User: My target is a NIPSNAP domain-containing protein from Alphaproteobacteria. Where does my antibody Fv sit on it?

Target: MIFDHRTYTAVPNKLQTFLDLYEKEGLPMQRHYLGEPFGFFQSHIGDLFRTVHLWKFDSLADREARRGAMEADPNWTAYRQRVVEASVLTDMRNQILKPVSFFEVK

Starting Fv: VH: QVQLVQSGAEVKKPGSSVKVSCKASGYTSTYFIISWVRQAPGQGLEYLGYIFFYSGRANYNDKFKGRVTITADKSTSTAYMELSSLRSEDTAVYYCARDSGYPPYYGFHVWGQGTMVTVSS VL: DVVMTQSPLSLPVTLGQPASISCRSSQSLKLEDGPYLLYWFQQRPGQSPRRLIYKGSNLDSGVPDRFSGSGSGTDFTLKISRVEAEDVGVYYCMQDDLLSYTFGQGTKLEIK

Predicted starting complex, target first:
Amino acid sequence: MIFDHRTYTAVPNKLQTFLDLYEKEGLPMQRHYLGEPFGFFQSHIGDLFRTVHLWKFDSLADREARRGAMEADPNWTAYRQRVVEASVLTDMRNQILKPVSFFEVK
Amino acid sequence: QVQLVQSGAEVKKPGSSVKVSCKASGYTSTYFIISWVRQAPGQGLEYLGYIFFYSGRANYNDKFKGRVTITADKSTSTAYMELSSLRSEDTAVYYCARDSGYPPYYGFHVWGQGTMVTVSS
Amino acid sequence: DVVMTQSPLSLPVTLGQPASISCRSSQSLKLEDGPYLLYWFQQRPGQSPRRLIYKGSNLDSGVPDRFSGSGSGTDFTLKISRVEAEDVGVYYCMQDDLLSYTFGQGTKLEIK
């Protein structure tokens, strides 16, 4: 199994605007294609205006298939364009992680 | 099958408040949006605001900001719309409507039956 | 603010003939590579509104295929290829502005 660890950095004071747009348009698309997220977080202390999303997949092939299907949907393209037009993000990063051998992920 | 069932008709005096309920049933998820729309007699549809049912965050039409409060109770699958400082022009049928949070393509896919609110002195 | 303007406001039609309802937005509703942010609703006398078309041209399940939506930029059209008696009612367009919504004034369709 692998985890897609995604970090979004918002324009100062625009994080909630991004989260509302995501909850309305992006997250329902992801739930349809990717299932339930492993975790969603936002900054509390430290680097402000960030949100962290964790998505669990069986493999890289599983991630490619499920994300590929989502990204081919015109409604996902529309959501992404709305995020661009809202100008609420300054950075988007991801990292693919695998569990270490001495810790069981549930 | 998804349904929205609203509370019954109300008669109110000017200056008072009204709270209309909207119970959602037939869903397998709490991840959806409830929107509120009204229609004065013989008039068109007017948007009031919406709520993300799971998070409880609401968004309002600026025209009604300060007078409308929208809330949700996840344990009863019920959304509420409260309109304060009622005036005669607030006489209308109040509808709740939702998109399917699943699948995500729909806005105002399902409507409640409407709640008549009459404001009279 | 987005303003949605419908025309005509009253539309008498002979049974079996086509009908066309226009909706104009004060701002463009088409995203560069995405679907239009426009919806059509029907309200029959004494009933709640019913969605007919979502995101510009997508027909809802259970809506007859004689209904169609089209348009671009700021101008949109709902067409009924052959009007039936059950089509009597008021038709509304609606713009979805992500965090807000705006309805047109409505078009009343009547049988001559």
């Amino acid at each position: 199994m692998i985890f897609d660890h995604r970090t979004y950095t918002a324009v100062p004071n625009k994080l909630q605007t991004f989260l509302d747009l995501y909850e309305k348009e992006g997250l329902p698309m992801q739930r349809h294609y990717l299932g339930e997220p492993f975790g969603f977080f936002q900054s509390h202390i430290g680097d402000l205006f960030r949100t962290v999303h964790l998505w669990k997949f069986d493999s890289l092939a599983d991630r490619e298939a499920r994300r590929g299907a989502m990204e081919a949907d015109p409604n996902w393209t529309a959501y992404r364009q709305r995020v661009v037009e809202a100008s609420v993000l300054t950075d988007m990063r991801n990292q693919i992680l695998k569990p270490v051998s001495f810790f069981e992920v549930k | 099958q998804v349904q929205l069932v609203q509370s019954g008709a109300e008669v109110k005096k000017p200056g008072s408040s009204v709270k209309v309920s909207c119970k959602a049933s037939g869903y397998t998820s709490t991840y959806f949006i409830i929107s509120w729309v009204r229609q004065a007699p013989g008039q068109g549809l007017e948007y009031l605001g919406y709520i993300f049912f799971y998070s409880g965050r609401a968004n309002y039409n600026d025209k009604f900001k300060g007078r409308v409060t929208i809330t949700a109770d996840k344990s009863t699958s019920t959304a509420y719309m409260e309109l304060s400082s009622l005036r005669s022009e607030d006489t209308a049928v109040y509808y709740c409507a939702r998109d399917s949070g699943y699948p995500p393509y729909y806005g105002f896919h399902v409507w409640g039956q409407g709640t008549m609110v009459t404001v009279s002195s | 603010d987005v303003v949605m303007t419908q025309s005509p406001l009253s539309l008498p039609v002979t049974l079996g003939q086509p009908a066309s309802i226009s909706c104009r937005s004060s701002q463009s509703l088409k995203l560069e590579d995405g679907p239009y942010l426009l919806y059509w609703f029907q309200q029959r006398p004494g009933q709640s509104p019913r969605r007919l078309i979502y995101k510009g041209s997508n027909l809802d399940s259970g809506v007859p295929d004689r209904f169609s939506g089209s348009g671009s930029g700021t101008d949109f059209t709902l067409k009924i290829s052959r009007v039936e008696a059950e089509d009597v009612g008021v038709y509304y367009c609606m713009q979805d502005d992500l965090l807000s919504y705006t309805f047109g004034q409505g078009t009343k369709l009547e049988i001559k």

Advisor: On a largely helical surface, where charged Asp20, Glu23, Lys24 and Arg82 accompany nonpolar Leu21, Pro28, Met29 and Ala78. All structures and binding effects here are computed, not measured. Binder residues carry HC or LC for heavy or light chain, and unprefixed residues are the target's. Numbering is sequential along each chain, and the reference is the best design so far.

User: If the first trial puts valine in place of HC Ile33, leucine in place of HC Tyr105 and threonine in place of LC Glu32, does binding stay the same?

Advisor: No, it is predicted to increase, and this becomes the reference. None of the new side chains makes firm contact. HC residue 33 leaves Lys24, while HC Tyr50 settles against that lysine and HC Asp99 takes over its salt bridge from LC Asp96. The benefit may therefore be indirect.

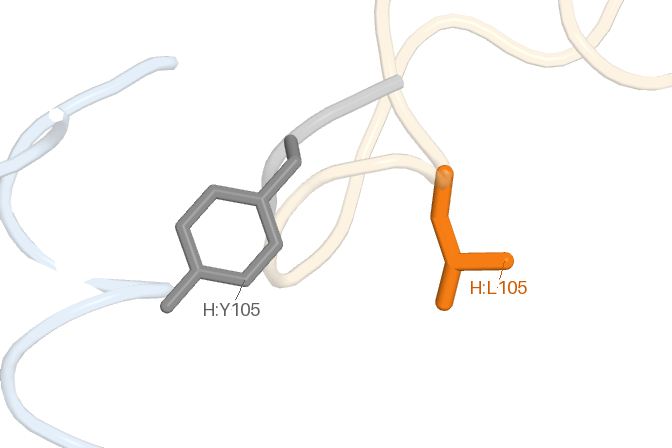
Leucine (orange) in place of HC Tyr105 (gray), with the old binder overlaid on the new pose and no target residue (otherwise blue) near enough to draw. In every panel, a dashed line is a polar contact in that particular model; only those that persist from model to model count as bonds in the text.

User: Can I order histidine in place of HC Phe52, with tyrosine in place of both LC Asp33 and LC Asp96, without losing binding?

Advisor: No, predicted binding drops sharply, and no reliable pose emerges. In the reference, HC Phe52 lies against Asp20, Glu23 and Lys24, and LC Asp96 forms a salt bridge with Arg82, which neutral tyrosine cannot replace.

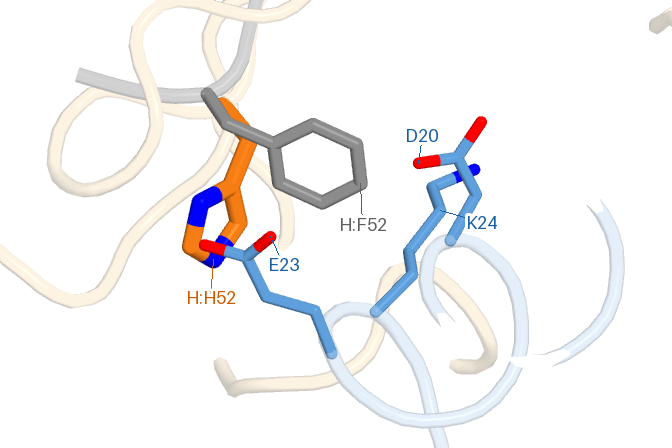
Histidine in place of HC Phe52, overlaid on the earlier pose beside Asp20, Glu23 and Lys24.

User: Does asparagine in place of HC Phe52, with glutamate in place of both HC Asp99 and HC Tyr106, make a weaker or stronger partner?

Advisor: Much stronger, by prediction, so this is the new reference. HC Asn52 keeps only the Glu23 contact, but nearby HC Ser55 and HC Asn59 gain hydrogen bonds to Glu23 and Asp20, respectively. A small, neutral amide may give them room to approach. HC Glu99 retains the Lys24 salt bridge, and HC residue 106 still lacks steady contact. No substitution can be credited alone.

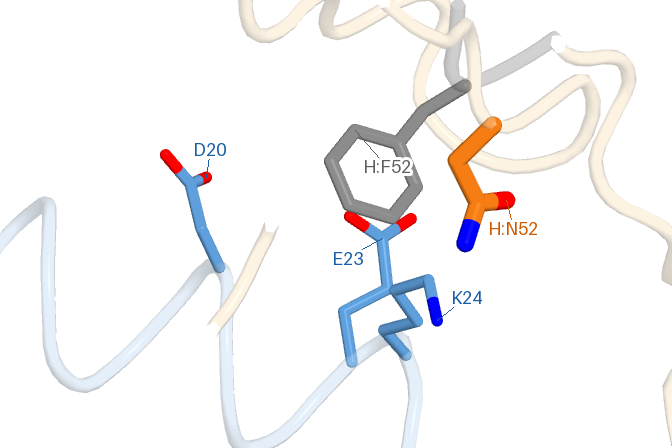
Asparagine in place of HC Phe52, with Asp20, Glu23 and Lys24.

User: With arginine in place of HC Gly101 and glutamine in place of both HC Leu105 and LC Leu31, is binding unchanged?

Advisor: No, computed binding falls steeply, with no dependable pose. In the reference, HC Leu105 rests on Glu25, and LC Leu31 on Ala78 and Gln81. Polar glutamine may pack less well, and arginine may crowd Pro28, which the glycine just grazes.

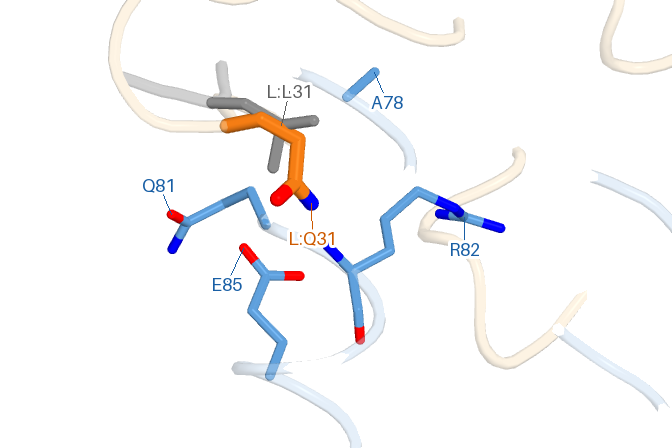
Glutamine in place of LC Leu31, overlaid on the earlier pose beside Ala78, Gln81, Arg82 and Glu85.

User: Is it safe to order leucine in place of HC Val33, isoleucine in place of HC Tyr102 and aspartate in place of LC Pro35?

Advisor: No, a large loss is expected. The pose is uncertain, but isoleucine may not cover Pro28, Met29 and His32 as the tyrosine does. Aspartate also brings charge where the proline meets nonpolar Pro74 and Ala78.

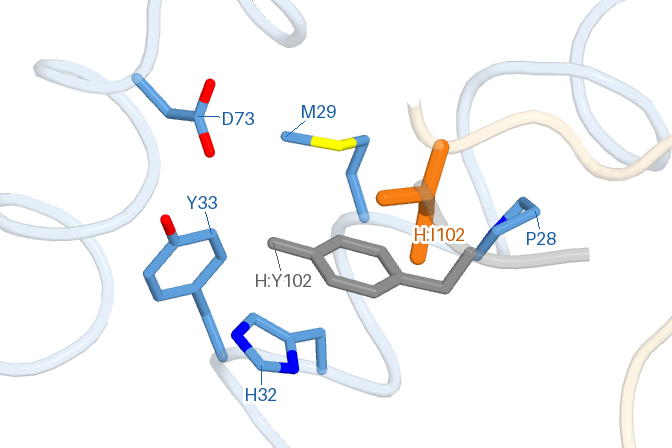
Isoleucine in place of HC Tyr102, with Pro28, Met29 and His32.

User: Is the Fv weaker or stronger with tryptophan in place of HC Tyr31, tyrosine in place of HC Glu99 and lysine in place of HC Pro104?

Advisor: Far weaker in the prediction, which gives no trustworthy pose. Removing HC Glu99 takes away a salt bridge to Lys24, and lysine may fit poorly where compact HC Pro104 nestles against Glu25, Met29 and Asn75.

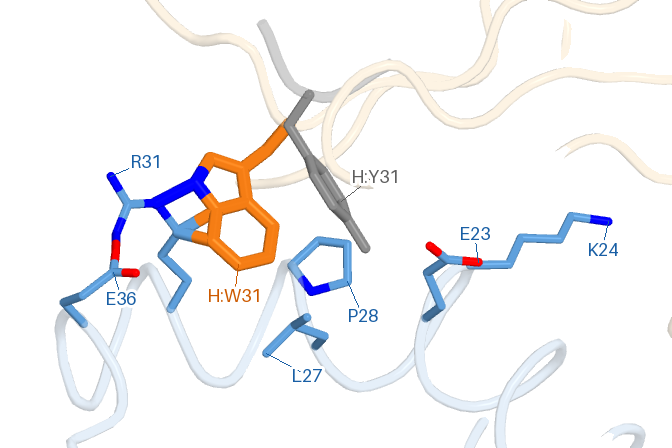
Tryptophan in place of HC Tyr31, with Leu27, Pro28 and Arg31.

User: Would binding hold with alanine in place of HC Tyr31, glycine in place of HC Leu105 and isoleucine in place of LC Leu98?

Advisor: No, modelled binding decreases greatly. These positions lose their packing against Arg31, Glu25 and Leu21, respectively. HC Tyr54 picks up Arg31, apparently without making up the difference.

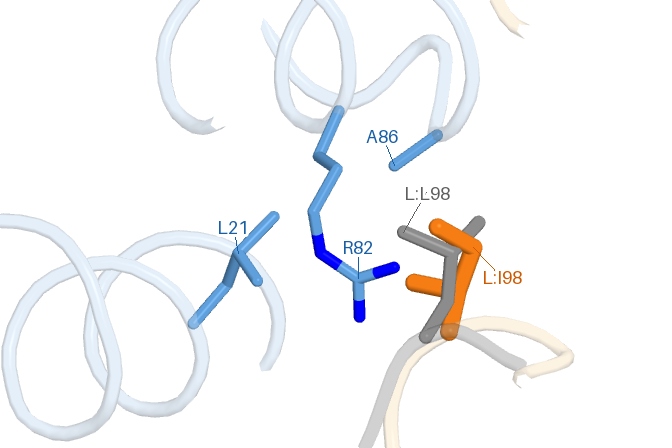
Isoleucine in place of LC Leu98, with Leu21, Arg82 and Ala86.

User: Can I safely use aspartate in place of HC Tyr31, arginine in place of HC Tyr102 and glutamate in place of LC Asp96?

Advisor: No, binding is predicted to drop heavily. HC Asp31 gains a salt bridge to Arg31, but HC Arg102 gives up Pro28 and Met29 and only brushes His32. LC Glu96 loses Arg82 despite keeping its charge, suggesting that length matters there. HC Glu99 also loses its bridge to Lys24.

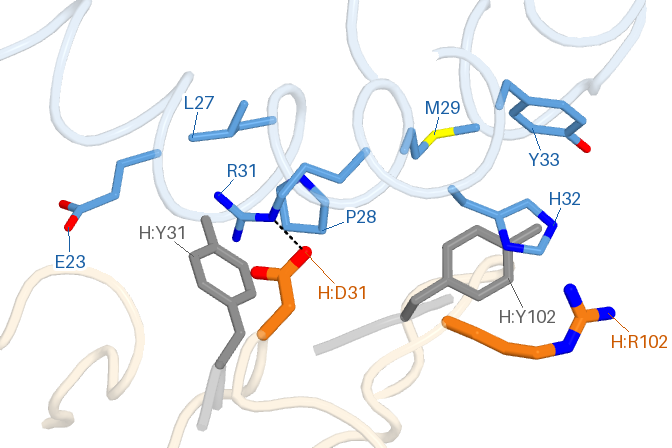
Arginine in place of HC Tyr102 and aspartate in place of HC Tyr31, with Pro28, Met29, Arg31 and His32.

User: Do phenylalanine in place of HC Tyr31, isoleucine in place of HC Val33 and valine in place of LC Leu31 weaken or strengthen binding?

Advisor: They weaken predicted binding greatly. HC Phe31 still lies against Arg31, but the shorter LC Val31 slips off Ala78 and Gln81, and HC Ile33 makes no lasting contact. HC Tyr50 leaves Lys24 and HC Asn59 loses its bond to Asp20, so even conservative substitutions seem able to disturb other contacts.

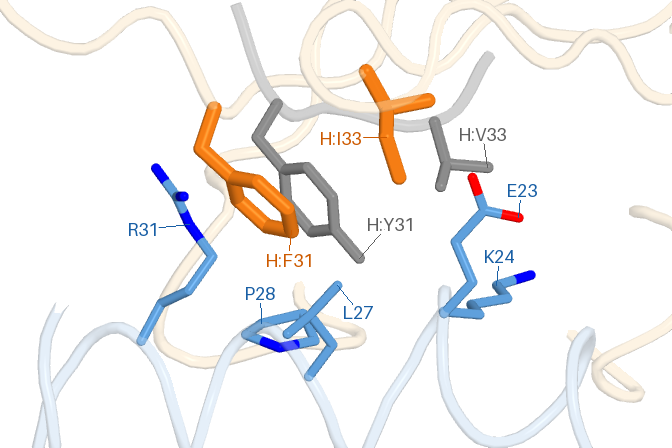
Phenylalanine in place of HC Tyr31 and isoleucine in place of HC Val33, with Lys24, Pro28 and Arg31.

User: If a trial has tryptophan in place of HC Tyr31, serine in place of HC Tyr102 and glycine in place of LC Asp33, is binding the same?

Advisor: No, it is computed to be much lower. Tryptophan fails to keep the Arg31 packing, serine seems too short to reach Pro28, Met29 and His32, and glycine loses the aspartate's contact with Thr77.

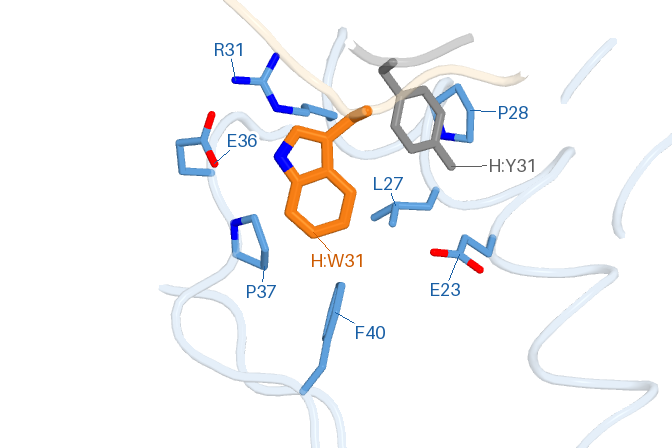
Tryptophan in place of HC Tyr31, with Pro28, Arg31 and Glu36.

User: Can I order tyrosine in place of HC Val33, glutamate in place of LC Asp33 and aspartate in place of LC Pro35 without worry?

Advisor: No, the predicted loss is large, and the pose is unresolved. Tyrosine may be too bulky beside Lys24, which valine only skims, and aspartate again replaces the proline that meets Pro74 and Ala78.

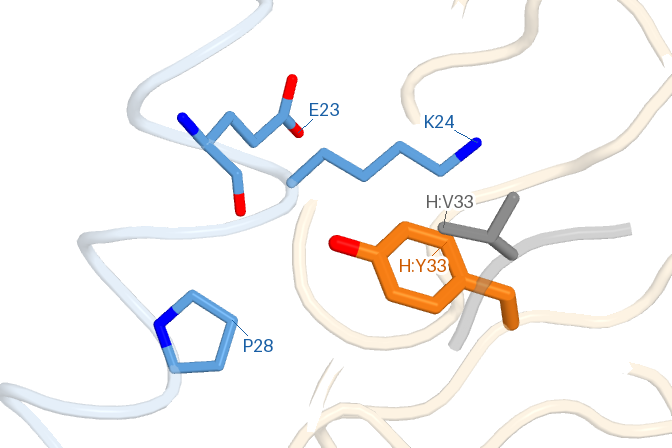
Tyrosine in place of HC Val33, with Glu23, Lys24 and Pro28.

User: Is a variant with aspartate in place of HC Tyr50, lysine in place of HC Asn52 and tryptophan in place of LC Asp96 weaker or stronger?

Advisor: Much weaker, as modelled. HC Lys52 still touches Glu23, but HC Asp50 hardly reaches Lys24, where the tyrosine packs. LC Trp96 leans on Lys24 and gives up the salt bridge and backbone hydrogen bond to Arg82, probably a poor exchange.

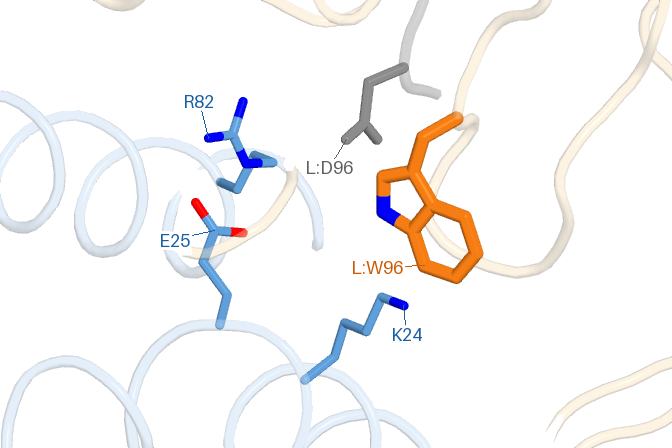
Tryptophan in place of LC Asp96, with Lys24, Glu25 and Arg82.

User: Does binding stay level with histidine in place of LC Pro35, isoleucine in place of LC Leu98 and aspartate in place of LC Tyr101?

Advisor: No, it is expected to fall a long way, and no convincing pose remains. Branching near the backbone may spoil the leucine's fit against Leu21, Arg82 and Ala86, while aspartate may be too short to inherit the tyrosine's hydrogen bond to Lys24.

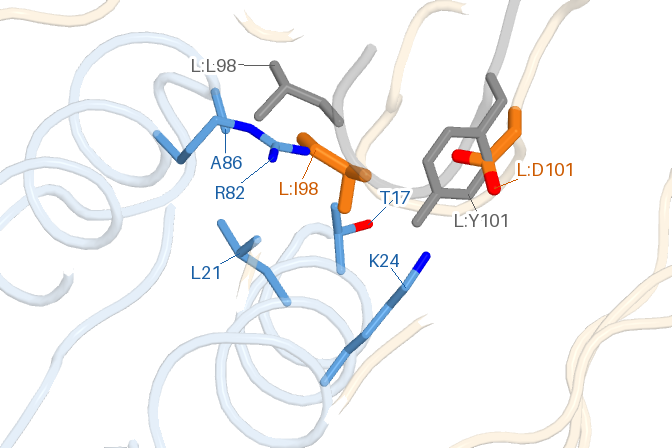
Isoleucine in place of LC Leu98 and aspartate in place of LC Tyr101, with Leu21, Lys24, Arg82 and Ala86.

User: Can I put glycine in place of HC Arg57 and lysine in place of both LC Leu31 and LC Asp96, and keep binding?

Advisor: No, predicted binding plunges, without a settled pose. The salt bridges from HC Arg57 to Asp20 and from LC Asp96 to Arg82 become impossible, and the lysines may repel Arg82.

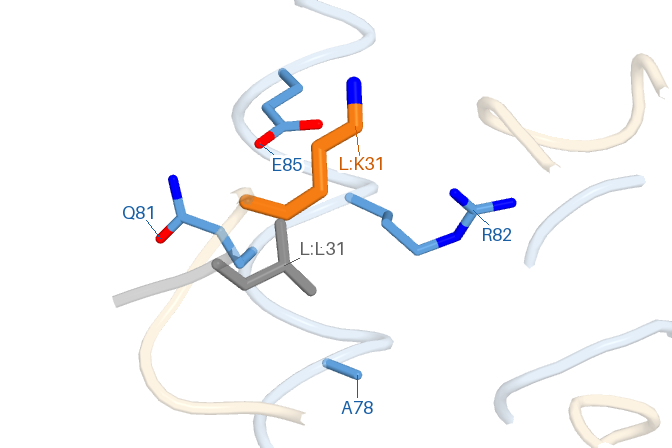
Lysine in place of LC Leu31, overlaid on the earlier pose beside Ala78, Gln81, Arg82 and Glu85.

User: Which way does binding go with histidine in place of HC Tyr102, tyrosine in place of HC Leu105 and glutamine in place of LC Leu31?

Advisor: Sharply down, by prediction. With no reliable pose, the cause is uncertain. Histidine may cover less of Pro28, Met29 and His32, and replacing the leucines may disturb packing at Glu25, Ala78 and Gln81.

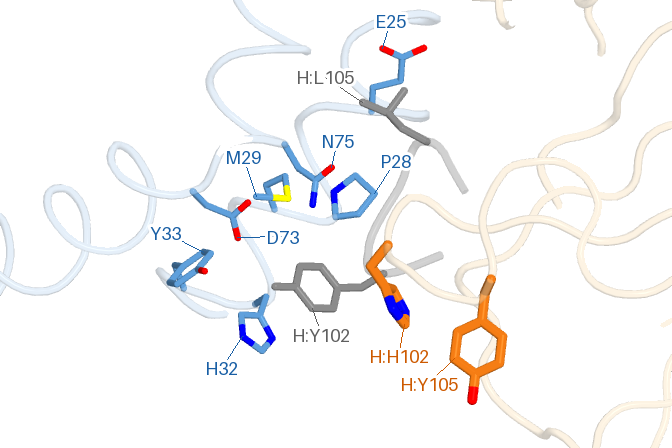
Histidine in place of HC Tyr102 and tyrosine in place of HC Leu105, overlaid on the earlier pose beside Glu25, Pro28, Met29 and His32.

User: Would leucine in place of both HC Val33 and HC Tyr102, plus arginine in place of LC Leu59, leave binding unchanged?

Advisor: No, a large decrease is computed, and the placement is doubtful. LC Leu59 has no stable contact to lose. Leucine at HC 102 is hydrophobic but lacks the flat ring that may suit Pro28, Met29 and His32.

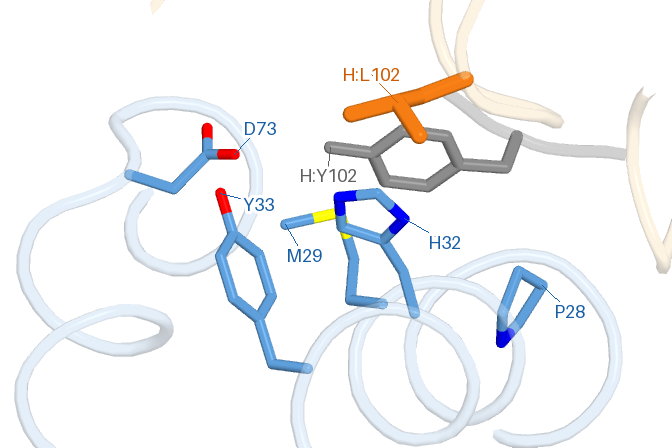
Leucine in place of HC Tyr102, with Pro28, Met29 and His32.

User: Is binding safe with glutamate in place of HC Tyr54, arginine in place of HC Tyr102 and phenylalanine in place of LC Tyr101?

Advisor: No, it is predicted to be far weaker, with no clear pose. Phenylalanine lacks the hydroxyl for bonding to Lys24, glutamate may repel nearby Glu23, and arginine again replaces the ring lying on Pro28 and Met29.

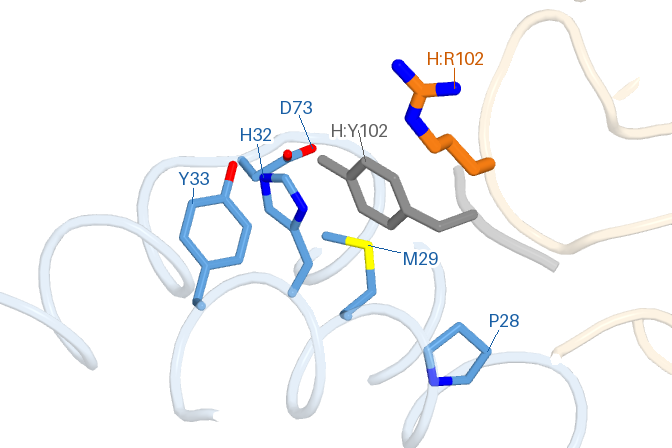
Arginine in place of HC Tyr102, overlaid on the earlier pose beside Pro28, Met29 and His32.

User: Which design comes out best, and what does this target want?

Advisor: The third trial's design, which also carries the first trial's substitutions. It is predicted to bind far better than the start, with moderate confidence in its interface.

Final Fv: VH: QVQLVQSGAEVKKPGSSVKVSCKASGYTSTYFVISWVRQAPGQGLEYLGYINFYSGRANYNDKFKGRVTITADKSTSTAYMELSSLRSEDTAVYYCARESGYPPLEGFHVWGQGTMVTVSS VL: DVVMTQSPLSLPVTLGQPASISCRSSQSLKLTDGPYLLYWFQQRPGQSPRRLIYKGSNLDSGVPDRFSGSGSGTDFTLKISRVEAEDVGVYYCMQDDLLSYTFGQGTKLEIK

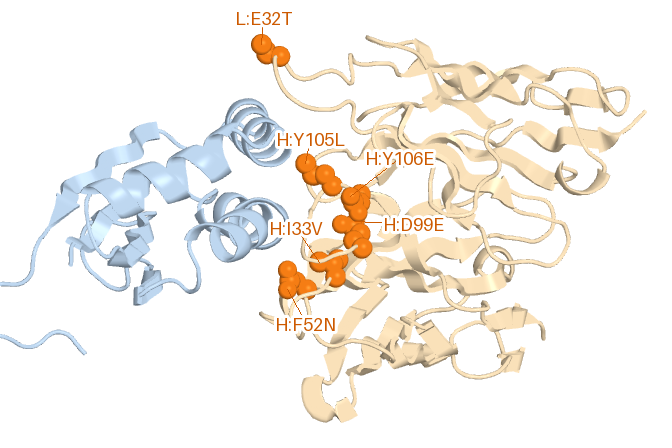
The final complex, with the target pale blue, the binder pale orange and side chains that differ from the start as orange spheres.

The predictions favor opposite charges of suitable reach: HC Arg57 for Asp20, HC Glu99 for Lys24 and LC Asp96 for Arg82. Lys24 also takes packing from HC Tyr50 and a hydrogen bond from LC Tyr101. Small polar side chains at HC 52, 55 and 59 suit Glu23 and Asp20.

For packing, they favor HC Tyr102 over Pro28, Met29 and His32, and HC Tyr31 against Arg31. They also favor leucines at LC 31, LC 98 and HC 105, prolines at HC 104 and LC 35, and a small valine at HC 33.

They argue against breaking the salt bridges, replacing those tyrosines, shortening the leucines or putting charge against Pro74 and Ala78. Because substitutions always come in groups here, each single-position preference remains an inference.